# Reading a minibinder's interface with a CENP-V/GFA domain

Oily side chains favor burial away from water, while charged ones need water or a partner of opposite charge. The site studied here, on a CENP-V/GFA domain-containing protein from Alphaproteobacteria, sets the two kinds side by side, and a 63-residue minibinder has to accommodate both. Every structure and binding effect described here is computed, not measured.

Target sequence: MINVGGEMSLRAQCACRSVSIELARDPVRCFVCHCDYCQRLTGSFGSAVAIFREQDVLAMSGDGIEFEPNMPKWPGLNKYVCPKCYSNVHWVNPKAFPGMRLVSLGCLDDPSAFKLARTVQNQYRPTWCPQLDATEAFEAYPE

Starting binder: GAKEVYKRLAEQIENGEEPTVSKEELAAFKKVFPDLPDDPEEFDVLDMVMRYALKKGAYLYNN

The binder lays helix 3 across the target's strands, while helix 1 meets a target loop spanning A96 to G99. Each trial mutates the working design, meaning the best one so far, and is compared with it. Mutations always refer to the binder.

## The binder's tail end

Trial 1. Is the L60->A variant predicted to be a stronger binder?

Result: No, it is expected to bind about as well. Late in helix 3, L60 only grazes target K73 and K95, and alanine only grazes K73 and W74. Elsewhere, binder R51 gains a hydrogen bond to the backbone of target E143, while binder L54 loses target P142. The leucine's bulk seems to contribute little, and the working design stays.

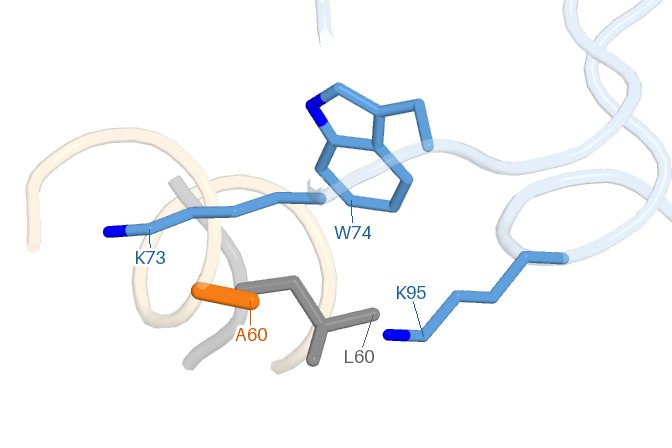
L60->A near target K73, W74 and K95, with the old side chain in gray, the new one in orange and target residues in blue. Only one of the repeated predictions is pictured each time, with dashes for its possible hydrogen bonds; the text goes by what most predictions agree on, which may be fewer bonds.

Trial 2. In the model, does N63->Q improve binding, or is it a liability?

Result: Neither; the prediction is neutral. The binder's terminal N63 has no lasting target contact, and the longer glutamine merely brushes target K73. Such a light touch probably adds little, and the mutation is not kept.

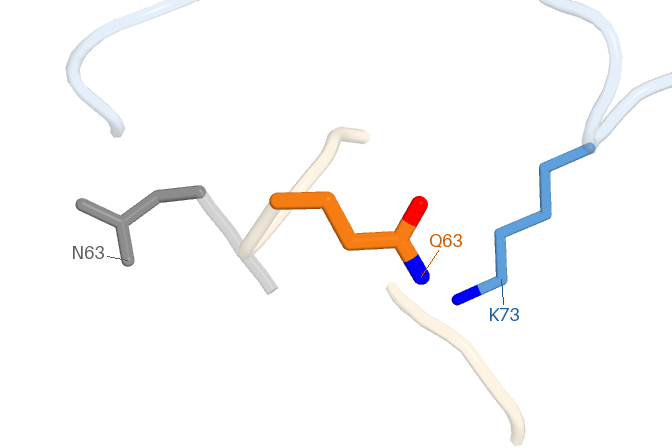
N63->Q beside target K73, with the old binder laid onto the new pose.

## Helix 1 and the face of helix 3

Trial 3. Evaluate the effect of I13->E + M50->E on the predicted affinity for the target.

Result: Predicted affinity decreases. In helix 1, I13 rests against target G99 and M100, and in helix 3, M50 nestles among target I51, F97 and M100. The variant cannot be placed reliably on the target. Burying carboxylates in these nonpolar surroundings is probably costly, though neither mutation is tested alone. Both are dropped.

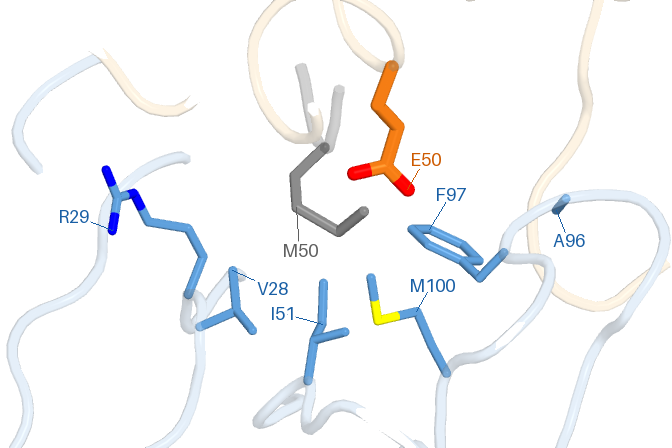
M50->E amid target V28, R29, I51, A96, F97 and M100, with the variant laid onto the earlier pose.

Trial 4. Is the R51->P + Y61->A variant expected to bind less well than the working design?

Result: Yes, less well in the prediction. Binder R51 lies against target R118 and P142 and forms a salt bridge with E136, while binder Y61 leans on target Y37. No trustworthy pose emerges for the variant. Proline could disrupt helix 3 and alanine removes an aromatic ring, so either might be responsible. The pair is discarded.

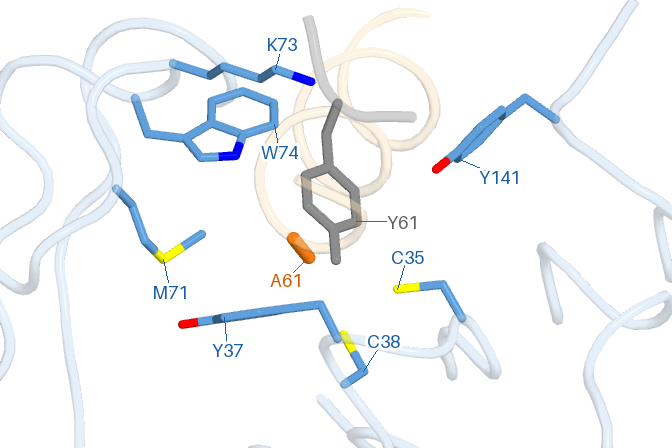
Y61->A near target Y37, K73, W74 and Y141, with the variant laid onto the earlier pose.

Trial 5. Is the I13->T + K55->G variant a stronger binder in the model?

Result: No, it is predicted to be weaker. Binder I13 covers target G99 and M100, whereas K55, in helix 3, only skims target Y141, P142 and E143. The variant's placement is uncertain. Threonine offers less nonpolar surface and glycine tends to loosen helices, but their effects cannot be separated. Neither is retained.

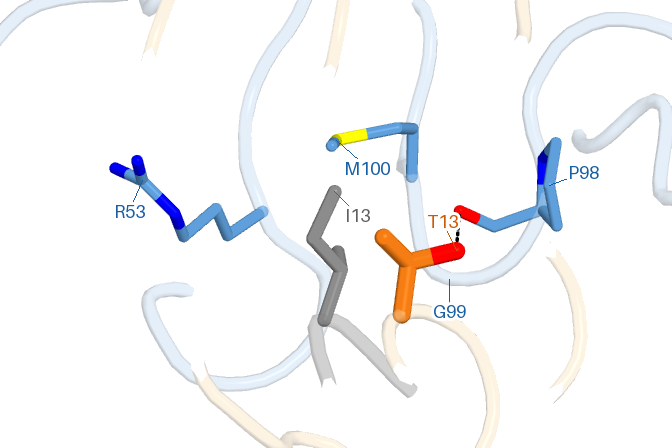
I13->T beside target R53, P98, G99 and M100.

Trial 6. Is E14->M + D47->Q predicted to improve binding, or to be a liability?

Result: It is a predicted liability. Binder E14 touches target P98 from helix 1, and D47 forms salt bridges from helix 3 to target R29 and R118. The variant has no dependable pose. Neutral glutamine cannot balance those arginines as aspartate does, a plausible cause, although the methionine may also matter. The working design is unchanged.

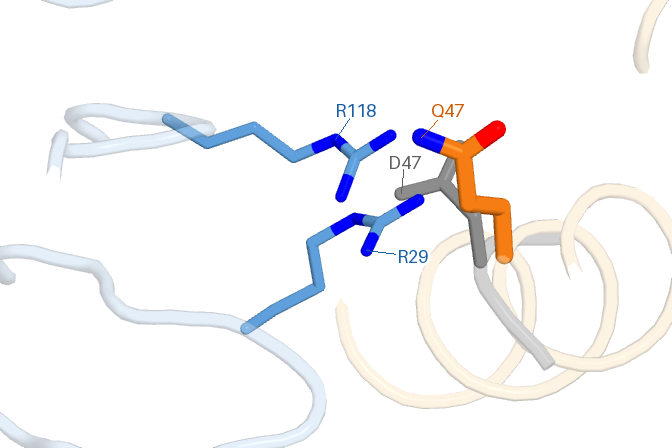
D47->Q with target R29 and R118, the variant laid onto the earlier pose.

Trial 7. Evaluate the effect of K55->V on computed affinity.

Result: Computed affinity decreases. Binder K55 makes only glancing contact with target Y141, P142 and E143, yet with valine the complex is no longer modelled convincingly. Those slight contacts hardly explain the loss. Valine, like the glycine tried earlier, suits helices poorly, which may be the problem. Lysine stays.

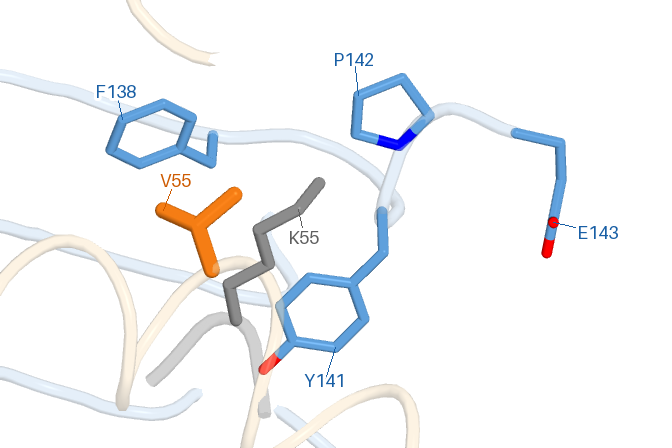
K55->V near target F138, Y141, P142 and E143.

Trial 8. Does the modelled L54->W variant bind less well than the working design?

Result: No, it is predicted to bind about as well. From helix 3, L54 meets target F31, F97 and P142. Tryptophan keeps these and also reaches C33, V120 and Y141. Other contacts appear too, but binder Y6 loses its hydrogen bond to the backbone of target A96, and binder I13 and A53 lose target M100 and F97, respectively. Gains and losses may cancel, and leucine remains.

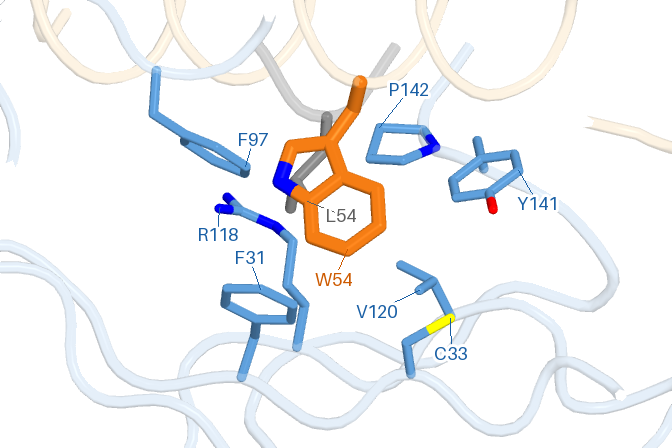
L54->W among target F31, C33, F97, R118, V120, Y141 and P142.

Trial 9. Is the R51->Q variant expected to be a stronger binder?

Result: No, the model makes it a weaker one. Binder R51 sits close to the like charge of target R118, but it also lies against that residue and P142 and pairs with E136. Glutamine leaves the pose unresolved. The arginine's reach and salt bridge seem to outweigh any repulsion in this design, so it stays.

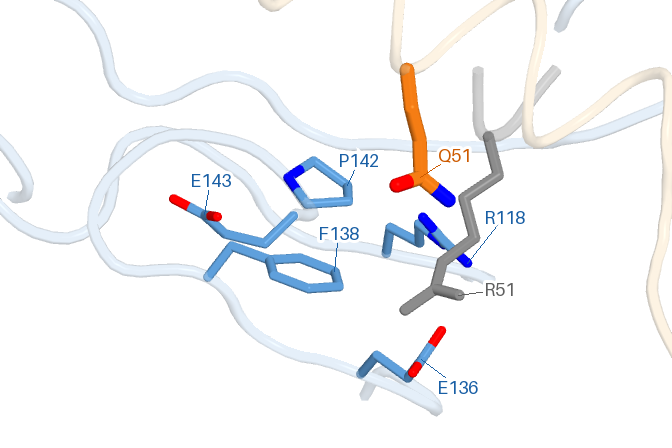
R51->Q near target R118, E136, F138, P142 and E143.

## The two ends of helix 3

Trial 10. Does F43->D + L60->V improve predicted binding, or is it a liability?

Result: It improves predicted binding. Early in helix 3, F43 has no stable target contact, whereas aspartate touches target V28 and forms a salt bridge with target R53. At the other end, valine settles against target K73, which leucine only grazed. The pose shifts, rearranging the contacts of helix 1.

The new charge pair is an appealing explanation, but neither mutation is isolated. Both enter the working design.

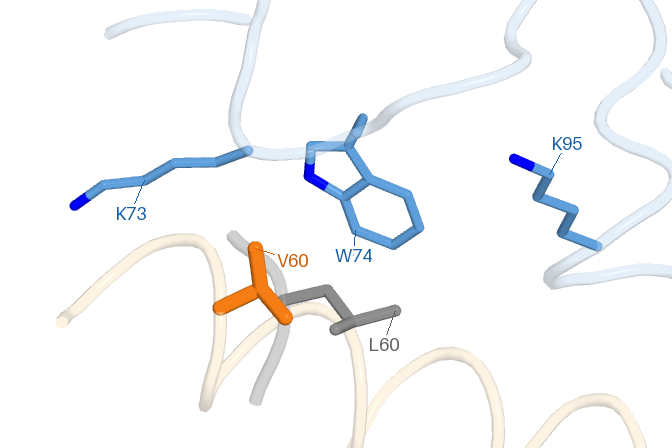
L60->V near target K73, W74 and K95.

Trial 11. Evaluate the effect of L46->K on the affinity expected for the target.

Result: Predicted affinity falls sharply. In the working design, L46 of helix 3 fits against target V28, R53 and M100. With lysine, no credible pose is found. A positive charge is probably unwelcome between nonpolar side chains and an arginine, and the mutation is set aside.

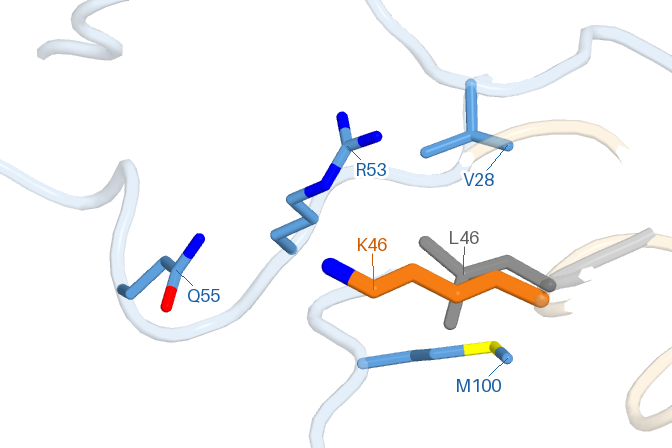
L46->K near target V28, R53, Q55 and M100, with the variant laid onto the earlier pose.

Trial 12. Is the L46->Y variant predicted to bind less well than the working design?

Result: No, it is expected to bind far better. Tyrosine meets the same target residues as leucine: V28, R53 and M100. The pose shifts again, with binder D43 gaining a salt bridge to target R25 and binder E14 returning to target P98, while a few other contacts lapse.

A broad, uncharged ring may cover this patch more fully and lie well against the arginine, though the repositioning could contribute too. Y46 joins the working design.

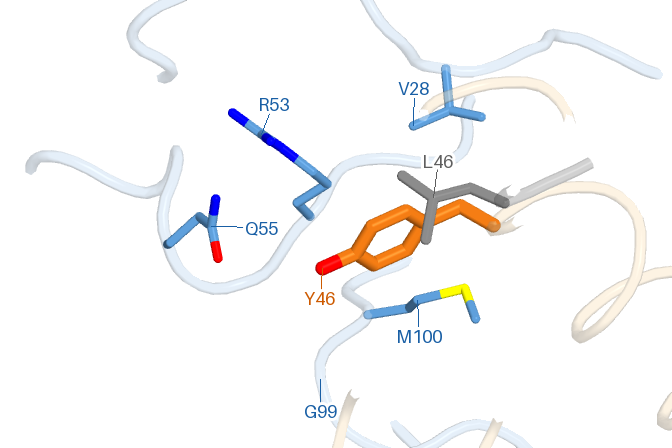
L46->Y among target V28, R53, Q55, G99 and M100.

Trial 13. Does the model make the L54->E + A58->E variant a stronger binder?

Result: No, it is predicted to be much weaker. Binder L54 now contacts target F31, W74 and Y141, and A58, a helical turn away, touches W74. The variant cannot be positioned with confidence. This aromatic surface probably offers little compensation for stripping water from glutamates, but the blame cannot be divided. Neither mutation is kept.

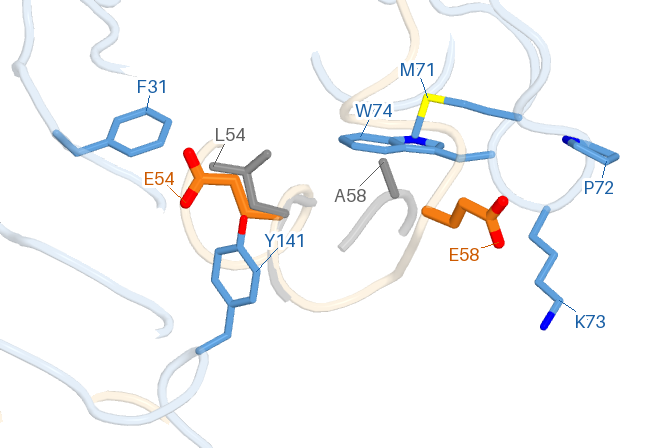
L54->E + A58->E near target F31, K73, W74 and Y141, with the variant laid onto the earlier pose.

Trial 14. Is V60->A expected to improve binding, or to be a liability?

Result: Binding improves in the prediction. By this point binder V60 has no persistent target contact, whereas alanine tucks against target K73. Binder V32, in helix 2, also picks up target P142. Alanine's small size and preference for helices may help it sit closer. It was neutral against leucine in trial 1, so the benefit may depend on the pose or on the residue replaced. A60 is carried forward.

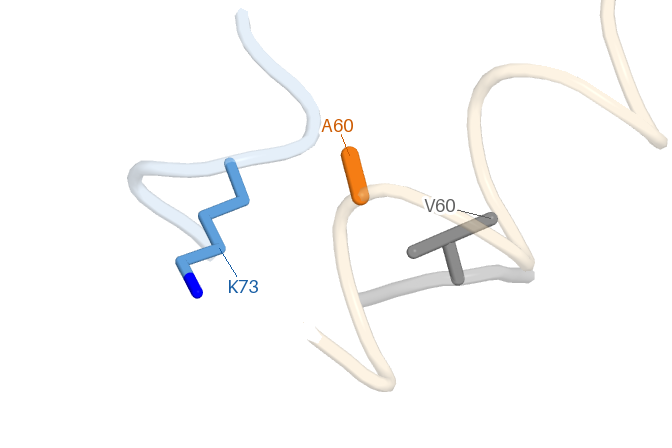
V60->A beside target K73.

Trial 15. Evaluate the effect of K55->Q + K56->L on modelled affinity.

Result: There is no discernible effect on modelled affinity. Binder K55 now lies along target Y141, P142 and E143, and glutamine keeps only Y141. At binder position 56, lysine and leucine alike just brush target W74. The tolerance of glutamine suggests that a long, helix-friendly side chain matters more at 55 than charge does, though this is a paired change. Both lysines remain.

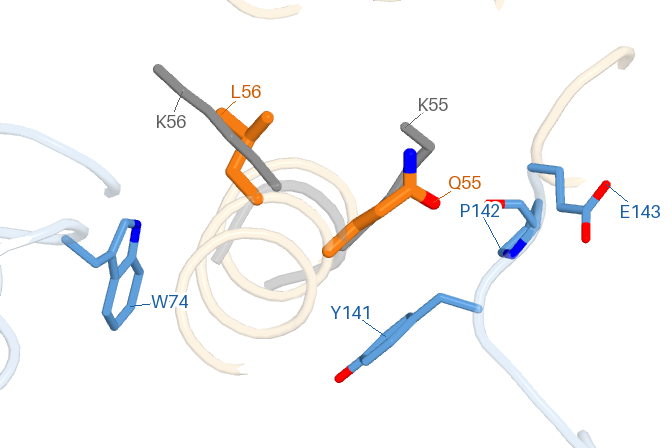
K55->Q + K56->L near target W74, Y141, P142 and E143.

## Early helix 3 and the preceding loop

Trial 16. In the prediction, does the D44->N variant bind less well than the working design?

Result: Yes, predicted binding is far weaker. Binder D44, in helix 3, forms a salt bridge with target R29, and the asparagine variant yields no reliable pose. The two side chains are nearly the same shape, which points to the negative charge as the important feature. Aspartate stays.

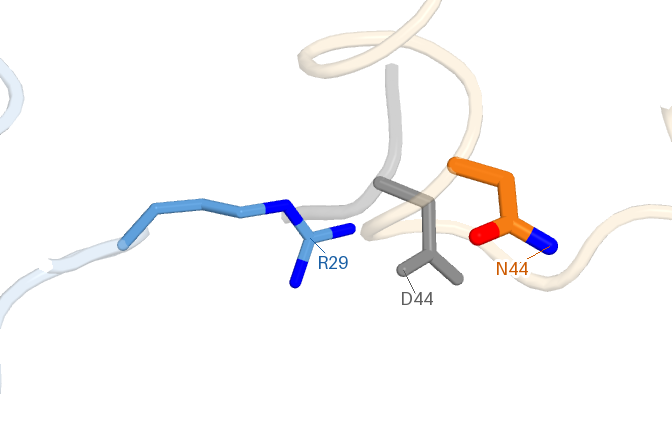
D44->N beside target R29.

Trial 17. Is the F33->Y variant computed to be a stronger binder?

Result: No, it is computed to be weaker. In the loop after helix 2, both rings rest on target P142, and the variant even adds a contact between binder V32 and target E143. The contacts do not account for the decline. Phenylalanine is retained.

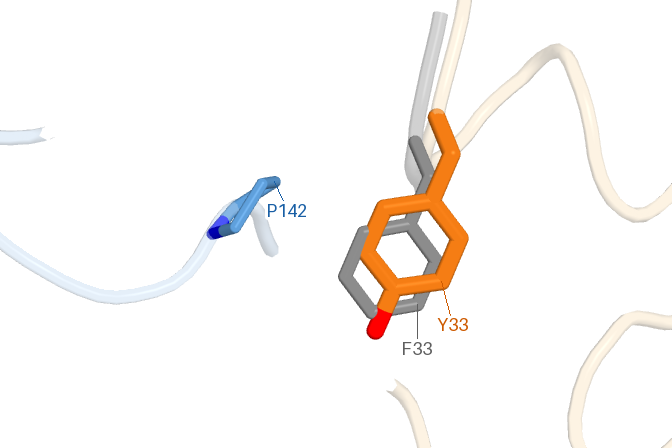
F33->Y beside target P142.

Trial 18. Does Y46->K + D47->N improve binding in the model, or is it a liability?

Result: It is a severe predicted liability. Binder Y46 covers target V28, R53 and M100, and D47 pairs with target R29 and R118. The variant's binding mode cannot be established. It adds a positive charge and removes a negative one beside arginines, which is probably unfavorable. Lysine at 46 fared very poorly alone in trial 11, so the asparagine's share is unknown. Both are dropped.

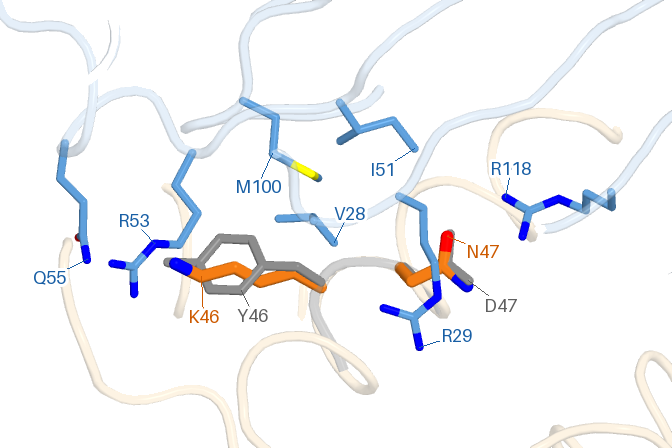
Y46->K + D47->N near target V28, R29, R53, M100 and R118, with the variant laid onto the earlier pose.

## The whole interface

The best design overall comes from trial 14 and differs from the start by F43->D + L46->Y + L60->A. It is predicted to bind far better than the starting binder, and its interface is modelled with confidence.

Final binder: GAKEVYKRLAEQIENGEEPTVSKEELAAFKKVFPDLPDDPEEDDVYDMVMRYALKKGAYAYNN

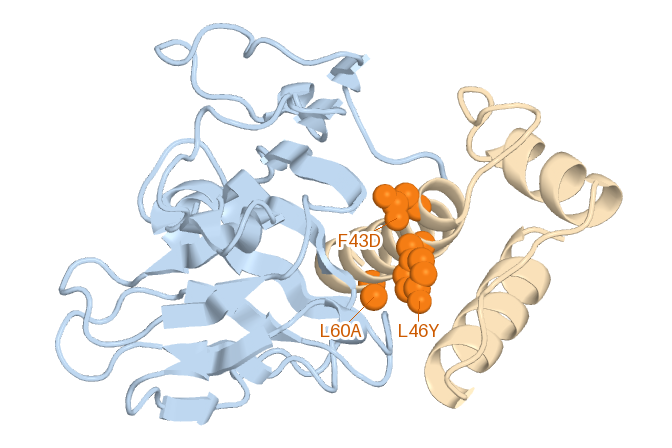
The final complex, with the target in pale blue, the binder in pale orange and the side chains that differ from the start as orange spheres.

The predictions favor a helix 3 with a nonpolar face and an acidic beginning. Binder position 46 does best with tyrosine against target V28, R53 and M100. M50 and L54 continue that face across target I51, F97, F31 and Y141, with no net gain from tryptophan at 54. Binder E42, D43, D44 and D47 meet the target's arginines R53, R25, R29 and R118, and the clearest evidence for needing a negative charge is at 44.

Around this core, the models favor arginine over glutamine at binder position 51, phenylalanine over tyrosine at 33, alanine over valine at 60, and a long, helix-friendly residue at 55. They argue against lysine at 46, loss of the charge at 44 and valine at 55. On the less certain evidence of paired mutations, they also discourage neutralizing D47, putting proline or glycine in helix 3, and placing glutamate on the nonpolar contacts at 13, 50, 54 and 58.